# Tuning a minibinder against CheW

CheW is a bacterial chemotaxis protein that couples chemoreceptors to the kinase CheA; this one comes from Pseudomonadota. The site is built mostly from strands and mixes hydrophobic side chains, charged side chains and accessible backbone.

Target sequence: MAGLAAVSKLAGETVGQEFLIFTLGNEEYGIDILKVQEIRGYDQVTRIANTPAFIKGVTNLRGVIVPIIDLRVKFSQQSVSYDENTVVIVLNFGQRVVGIVVDGVSDVLSLTADQIRPAPEFAVTLATEYLTGLGSLGERMLILVDIEKLLSSEEMSLVDSVAKSV

Starting binder, 72 residues: EWERIARELEEAYRRGDSEGMERAFIEYFELANREGLSARFEYPREILRLVENDPEARAAYIRAYVRWNRQQ

Here is the predicted structure of the unmutated complex.
């Protein structure tokens, strides 16, 4: 069963683009729903010694070792709280599968180009390469992230080596 | 039951019926929950094949999960 080609994503130009909305702390983030493979309840991960702080560990997903990363480290947030609402969003980057731990999932929203604003100019000195924009829907402000850009080619190689070391 | 849901999903997929796929996925989540499997969400291979190979089917699955999860 061959999949249809994914719609090419351009920052701020996708008509009716769907986002999975998840929470970290009091903030809502959006990622392209087409990158999401599945959502699972959080379970303890197997820690791997001598890995960078952003790698929380690994888990076994139906026989495949999936690295689990902590997005708060990438966003320079220091306080992370996980509870019964905590889920793992499993992402498919084509040749690799990675899980991200988040506080919960809250919604799936379609946003049009006029509901997405460019990242603020002052944020250009932060890790803006993976921030695609700010979504606005009523009173909600959504931090839109291109999750594929979160992991550089070097970081992706490291994730691959962690999966192989288990 | 599982076989019916899988057939329903396949038919909706063939029609390009995103809402039909969502309904089928929700039926699956409800059945899995009744069977005591919801904590792990271990999916049948037929469902896995579809979502692994088709972005639109996968999106419908994720939408269904979030909708089902909010009802919990």
């Amino acid at each position: 069963m061959a999949g249809l080609a994914a719609v090419s994503k351009l920052a701020g130009e996708t008509v009716g683009q769907e986002f999975l909305i998840f929470t970290l702390g009091n903030e809502e983030y959006g990622i392209d729903i087409l990158k999401v493979q599945e959502i699972r309840g959080y379970d303890q991960v197997t820690r791997i010694a001598n890995t960078p702080a952003f790698i929380k560990g690994v888990t076994n997903l139906r026989g495949v070792i999936v690295p689990i990363i902590d997005l708060r480290v990438k966003f320079s947030q220091q306080s992370v709280s996980y509870d019964e609402n905590t889920v793992v969003i499993v992402l498919n980057f084509g040749q690799r599968v990675v899980g991200i731990v988040v506080d919960g999932v809250s919604d799936v929203l379609s946003l049009t180009a006029d509901q997405i604003r460019p990242a603020p100019e002052f944020a250009v000195t932060l890790a803006t390469e993976y921030l695609t924009g700010l979504g606005s829907l009523g009173e909600r402000m959504l931090i839109l992230v291109d999750i594929e850009k979160l992991l550089s080619s070097e970081e992706m190689s490291l994730v691959d080596s962690v999966a192989k070391s288990v | 039951e599982w076989e019916r849901i899988a057939r329903e999903l396949e038919e909706a997929y063939r029609r390009g019926d995103s809402e039909g796929m969502e309904r089928a996925f929700i039926e699956y989540f409800e059945l899995a929950n009744r069977e005591g499997l919801s904590a792990r969400f271990e999916y049948p291979r037929e469902i896995l094949r579809l979502v692994e190979n088709d972005p639109e089917a996968r999106a419908a699955y994720i939408r269904a999960y979030v909708r089902w999860n909010r009802q919990q």

All structures and binding effects here come from computation, not measurement. Each mutant is made from, and compared with, the incumbent, meaning the best design so far. Target residues are labelled CheW, and all others belong to the binder.

At the start, binder helix 4 lies across CheW I33, V36, I39 and V108 and forms salt bridges with CheW E18 and D107. L48, in helix 3, rests against CheW R62.

## Helix 4 and its surroundings

The first mutant is A39→G + Y61→M. A39, in a loop, has no stable target contact, while Y61 in helix 4 lies against CheW E38. Predicted binding improves, making this the incumbent. G39 grazes CheW G41, and M61 keeps the contact with CheW E38. Elsewhere, V66 gains CheW V105 and R58 stops packing against CheW V36. A more flexible loop or a slimmer residue at 61 may help the binder settle, but the two effects can't be separated.

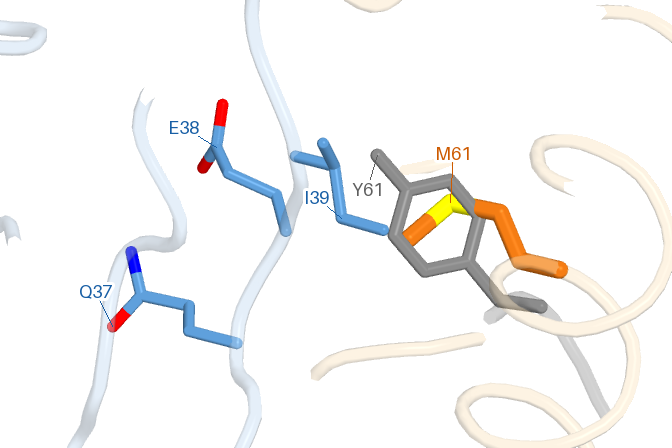
Y61→M beside CheW Q37, E38 and I39, with the old side chain gray, the new one orange and target residues blue. Here and below, any dashes link polar atoms that lie close in one sampled model; the text counts only contacts that most of the models share.

Next comes Y43→P + E56→R. Loop residue Y43 leans on CheW E38, and E56 in helix 4 has no regular partner. The result is a large predicted loss, so the incumbent stays. P43 makes no lasting contact, R56 only brushes CheW L34, and V66 loses CheW V105, although E42 now meets CheW R62. Proline removes an aromatic contact and restricts the backbone, which plausibly disturbs the loop.

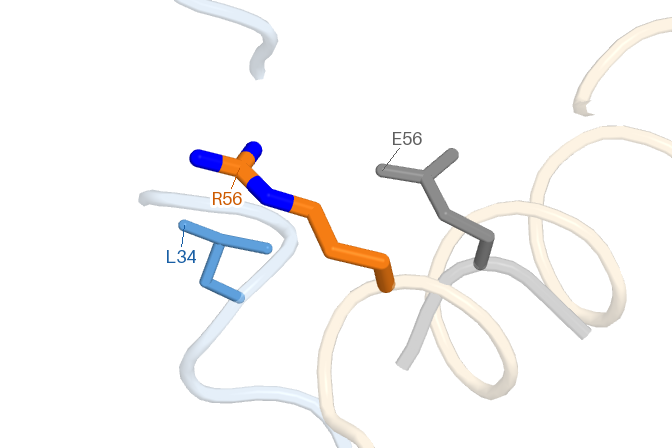
E56→R near CheW L34.

L48→A + M61→E alters the residues resting on CheW R62 and E38, respectively. Predicted binding is reduced. Neither replacement holds a contact, the binder shifts, and V66 parts from CheW V105. Alanine is probably too short to reach, and a glutamate facing CheW E38 would be expected to repel it.

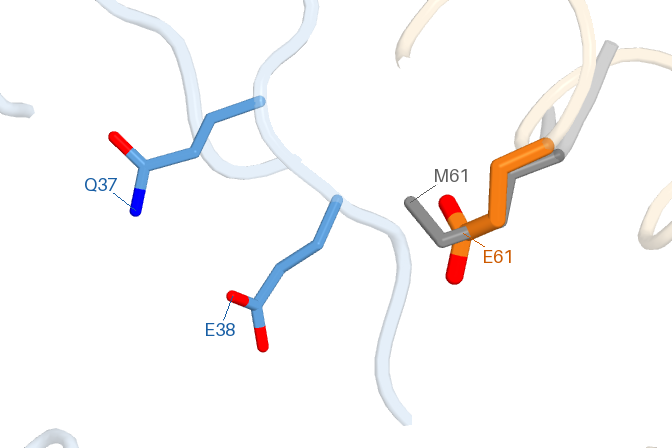
M61→E with CheW Q37 and E38.

In S38→L + A59→I, both original residues make only glancing contacts: loop residue S38 with CheW G41, and A59 in helix 4 with CheW E18 and I33. The pair brings a predicted gain and is carried forward. L38 forms a backbone-to-backbone hydrogen bond with CheW G41, while G39 and F41 gain backbone hydrogen bonds to CheW R40. I59 settles against CheW I33, though I62 gives up CheW E38 and I39. The gain may come from the loop pairing with the target strand, from fuller hydrophobic packing at 59, or from both.

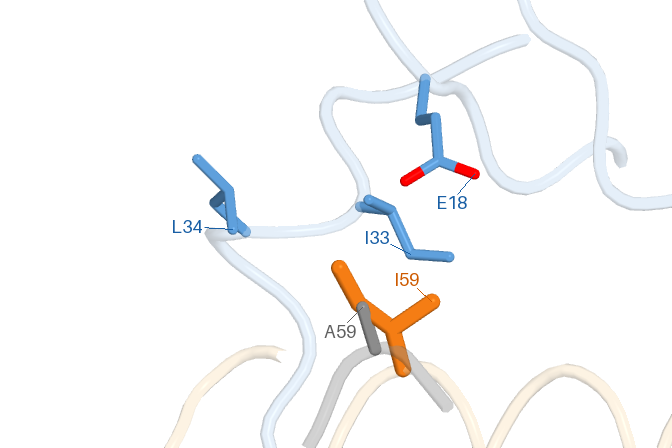
A59→I among CheW E18, I33 and L34.

Y13→H + E56→R involves positions in helices 1 and 4 that have no steady hold on CheW. Predicted binding falls. The new residues make no stable contact either, yet F41 loses its hydrogen bond to CheW R40. Direct contacts don't explain this; an effect passed through the binder's fold is possible.

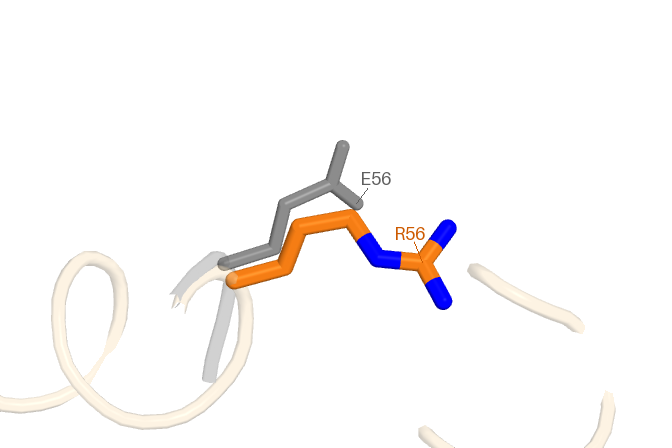
E56→R, with no target residue near enough to draw.

## The loop and the hydrophobic face of helix 4

E42→D + E56→R shortens a loop residue lying against CheW R62 and again reverses the charge at the non-contacting position 56. Predicted binding is essentially unchanged, and the incumbent remains. D42 keeps the packing and adds a salt bridge to CheW R62, while R56 finds no partner. Binder R40, however, loses a salt bridge with CheW D43, so one charge pair may simply offset the other.

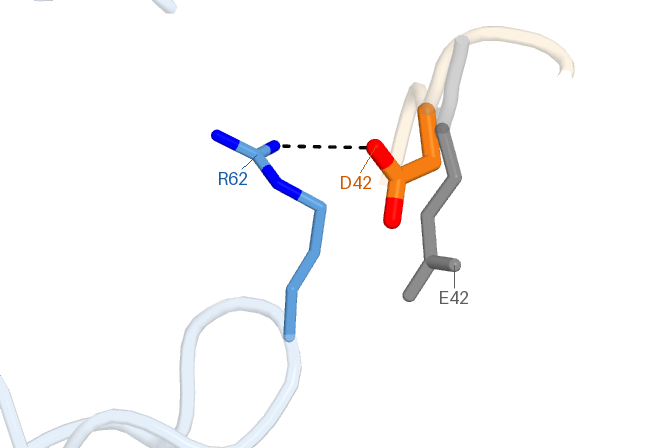
E42→D next to CheW R62.

F41→Q + I62→M replaces F41, with its backbone hydrogen bond to CheW R40, and I62, which sits on CheW I33 and V36. Predicted binding drops sharply. The binder can no longer be placed reliably, so there are no new contacts to interpret. The phenyl ring may support the loop's shape, and branched isoleucine may fit the hydrophobic patch better than flexible methionine.

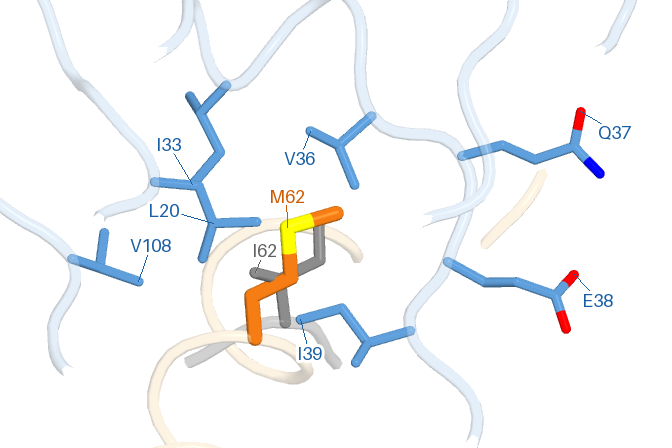
I62→M with surrounding CheW residues, including I33, V36 and I39.

F41→W + R63→N changes the same loop position along with R63 in helix 4, which pairs with CheW E18 and lies against CheW V108. A large predicted loss follows. The binder moves, W41 has no stable contact, and N63 meets CheW I39, hydrogen bonding to its backbone. L38 loses its bond to CheW G41, and V66 leaves CheW V108. Asparagine lacks arginine's reach and charge, and tryptophan may crowd the loop; either could unseat the binder.

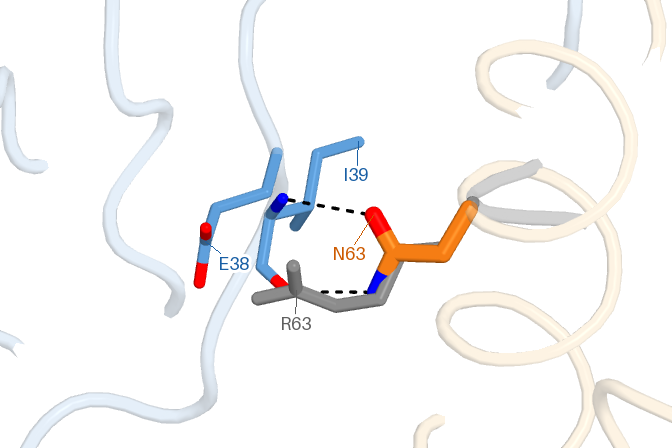
R63→N near CheW E38 and I39, with the old binder superimposed on the new pose.

With F41→E + V66→Y, the loop's link to CheW R40 is varied alongside V66, which nestles against CheW V105, D107 and V108. Predicted binding is greatly reduced, and no trustworthy arrangement of the complex emerges. Tyrosine may be too large for the valine's space, and glutamate is probably a poor stand-in for a hydrophobic ring.

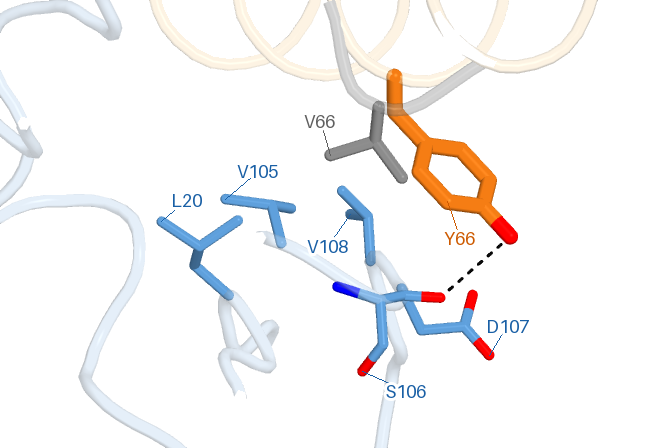
V66→Y amid CheW L20, V105, S106, D107 and V108.

L38→Y + M61→W puts aromatics in place of L38, whose backbone bonds to CheW G41, and M61, which touches CheW E38. This gives a predicted loss. W61 reaches both CheW E38 and I39, but Y38 loses its hold and F41 no longer bonds to CheW R40. The extra packing apparently can't make up for a loosened loop.

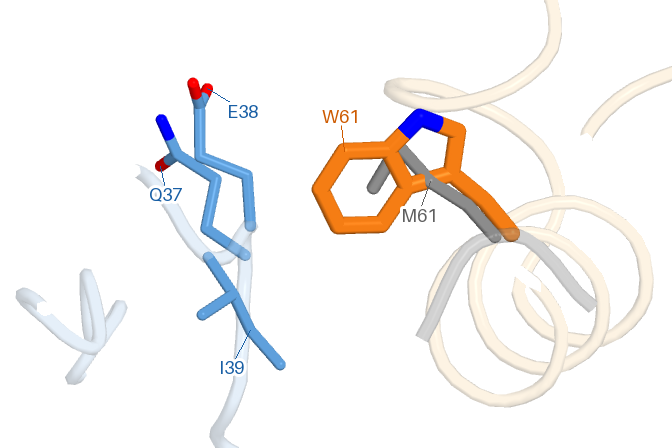
M61→W alongside CheW Q37, E38 and I39.

F41→Y + P55→M adds a hydroxyl to the residue bonded to CheW R40 and replaces a helix 4 proline that skims CheW L34. The mutant is predicted to bind less well. M55 makes fuller contact with CheW L34, but Y41 only grazes CheW R40, and binder R40 loses its salt bridge to CheW D43. Every replacement tried for F41 accompanies a predicted loss, suggesting a preference for phenylalanine, though none is tested alone.

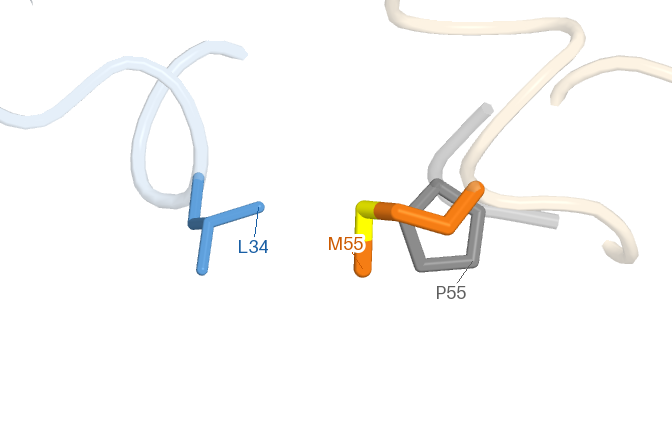
P55→M beside CheW L34.

## The periphery of the interface

L9→I + E56→R changes residues in helices 1 and 4, neither in steady contact with the target. Predicted binding is improved, and this mutant becomes the incumbent. I9 and R56 also lack stable contacts, but F41 now packs against CheW R40, while Y65 loses CheW V105. The contacts offer no clear explanation. Because E56→R also appears in mutants with unchanged or reduced predicted binding, its partner substitution seems to matter, perhaps here through subtle repacking around I9.

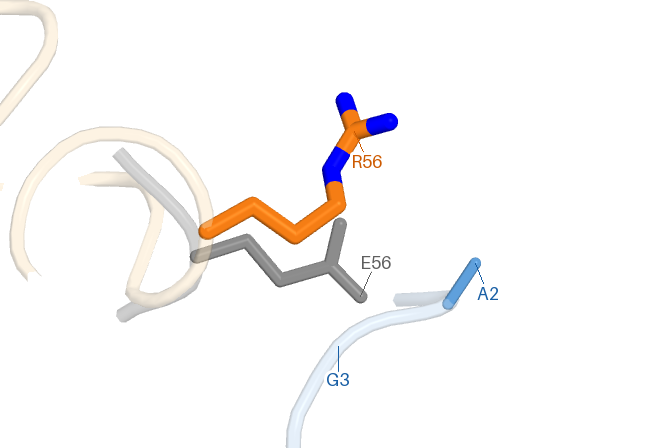
E56→R with CheW A2 and G3.

R40→G + R70→L removes two binder arginines. R40 in the loop packs and forms a salt bridge with CheW D43, while R70, near the end of helix 4, lightly touches CheW S106 and D107. The outcome is a predicted loss. L70 rests on CheW S106, but G40 merely brushes CheW R40, and F41 stops packing against that residue. Losing the charge pair and slackening the loop are plausible causes.

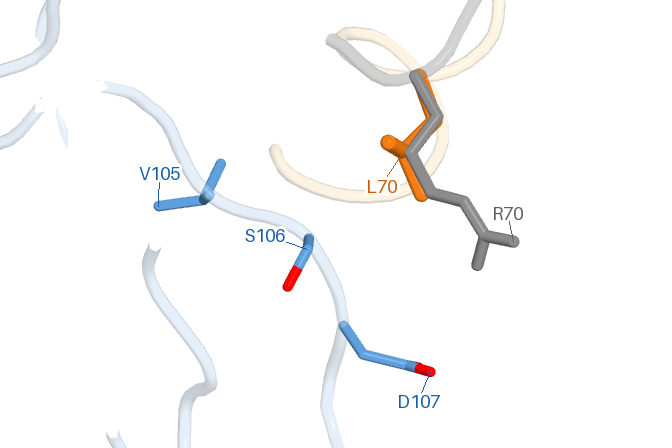
R70→L near CheW V105, S106 and D107.

## The strand surface and its charged rim

I62→R + N69→Y substitutes helix 4 residues that cover hydrophobic groups: I62 on CheW I33 and V36, and N69 on CheW V105. Predicted binding falls steeply, with no dependable placement of the binder. Burying a charge among nonpolar side chains is probably costly, although tyrosine's bulk may contribute. The earlier mutant carrying uncharged M62 also fares badly, so shape may matter there too.

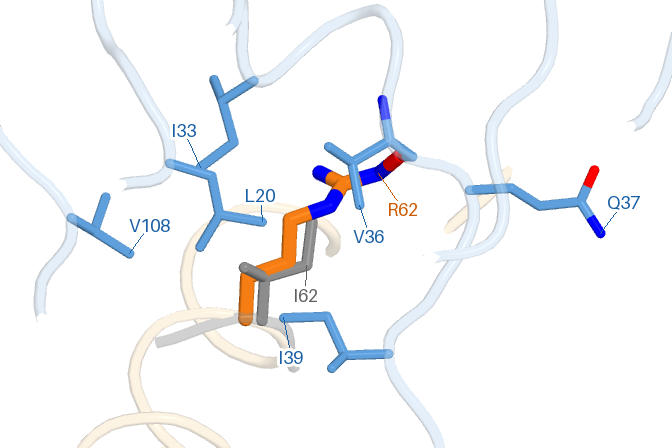
I62→R among CheW residues including L20, I33, V36 and I39.

L38→S + G39→P acts on neighbors that make backbone hydrogen bonds to CheW G41 and R40, respectively. Predicted binding declines. P39 lies against CheW G41 and Y65 regains CheW V105, but S38 has no lasting contact. F41 loses both its bond and its packing with CheW R40, and binder R40 no longer packs against CheW D43. Proline has no backbone NH and limited freedom, which may spoil pairing with the strand; giving up leucine could also contribute.

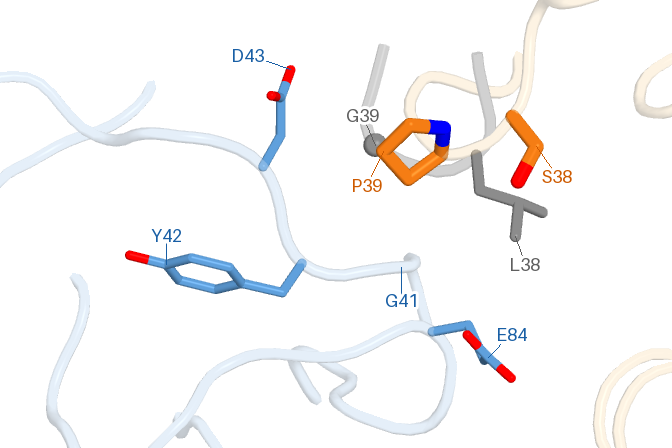
L38→S and G39→P with CheW G41, Y42, D43 and E84.

E42→W + R63→L swaps charged residues for hydrophobic ones. In this incumbent, E42 forms a salt bridge with CheW R62, while R63 pairs with CheW E18 and touches CheW V108. The predicted loss is large, and the modelled complex is too uncertain to show contacts. Neither replacement can form a salt bridge, a likely reason for the drop.

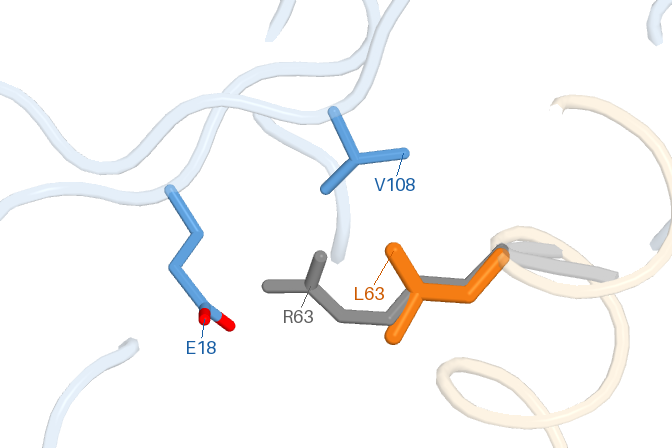
R63→L beside CheW E18 and V108.

E42→N + N69→V alters the salt-bridge partner of CheW R62 and the asparagine resting on CheW V105. Predicted binding is much reduced. N42 still touches and hydrogen bonds to CheW R62, but V69 hardly reaches CheW V105. Y65 trades its packing on CheW R40 for CheW V87 and V105, and F41 also stops packing against CheW R40. A neutral hydrogen bond may not replace a charge pair, consistent with aspartate being tolerated at 42. Valine's shorter reach and weaker helix preference could matter as well.

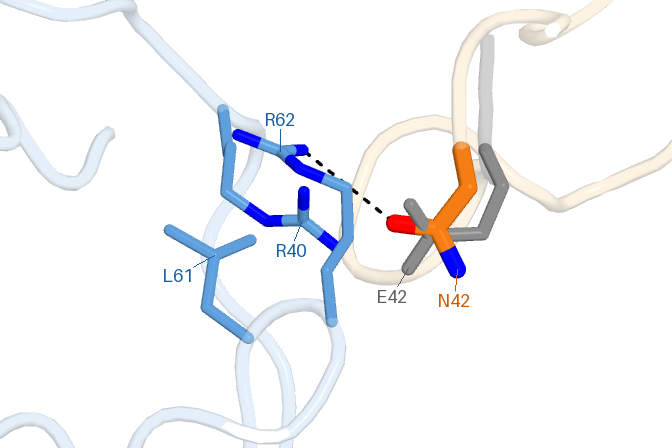
E42→N near CheW R40, L61 and R62.

## The whole interface

The best design carries L9→I + S38→L + A39→G + E56→R + A59→I + Y61→M. It shows a large predicted gain over the start, and its interface is modelled with confidence.

Final sequence: EWERIAREIEEAYRRGDSEGMERAFIEYFELANREGLLGRFEYPREILRLVENDPRARIAMIRAYVRWNRQQ

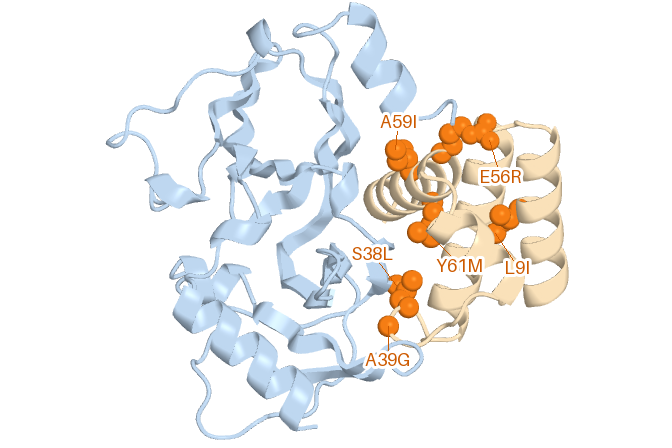
The final complex, with CheW pale blue, the binder pale orange and side chains that differ from the start as orange spheres.

Because the substitutions come in pairs, preferences at single positions are inferences. The predictions favor a loop that hydrogen bonds through its backbone along CheW R40 and G41, with leucine at 38, flexible glycine at 39 and phenylalanine at 41. On helix 4, they favor medium-sized hydrophobic side chains: I59 and I62 around CheW I33, M61 against CheW E38, and V66 at CheW V105 and V108. L48 and N69 add packing on CheW R62 and V105, respectively.

Around these contacts, the predictions favor complementary charges: arginine at 40 for CheW D43, an acid at 42 for CheW R62, and arginine at 63 for CheW E18. They disfavor removing those charges, putting proline at 39 or 43, and placing charged or bulky aromatic residues on the aliphatic face of helix 4. Above all, they favor keeping the loop seated over adding helix contacts while it slips.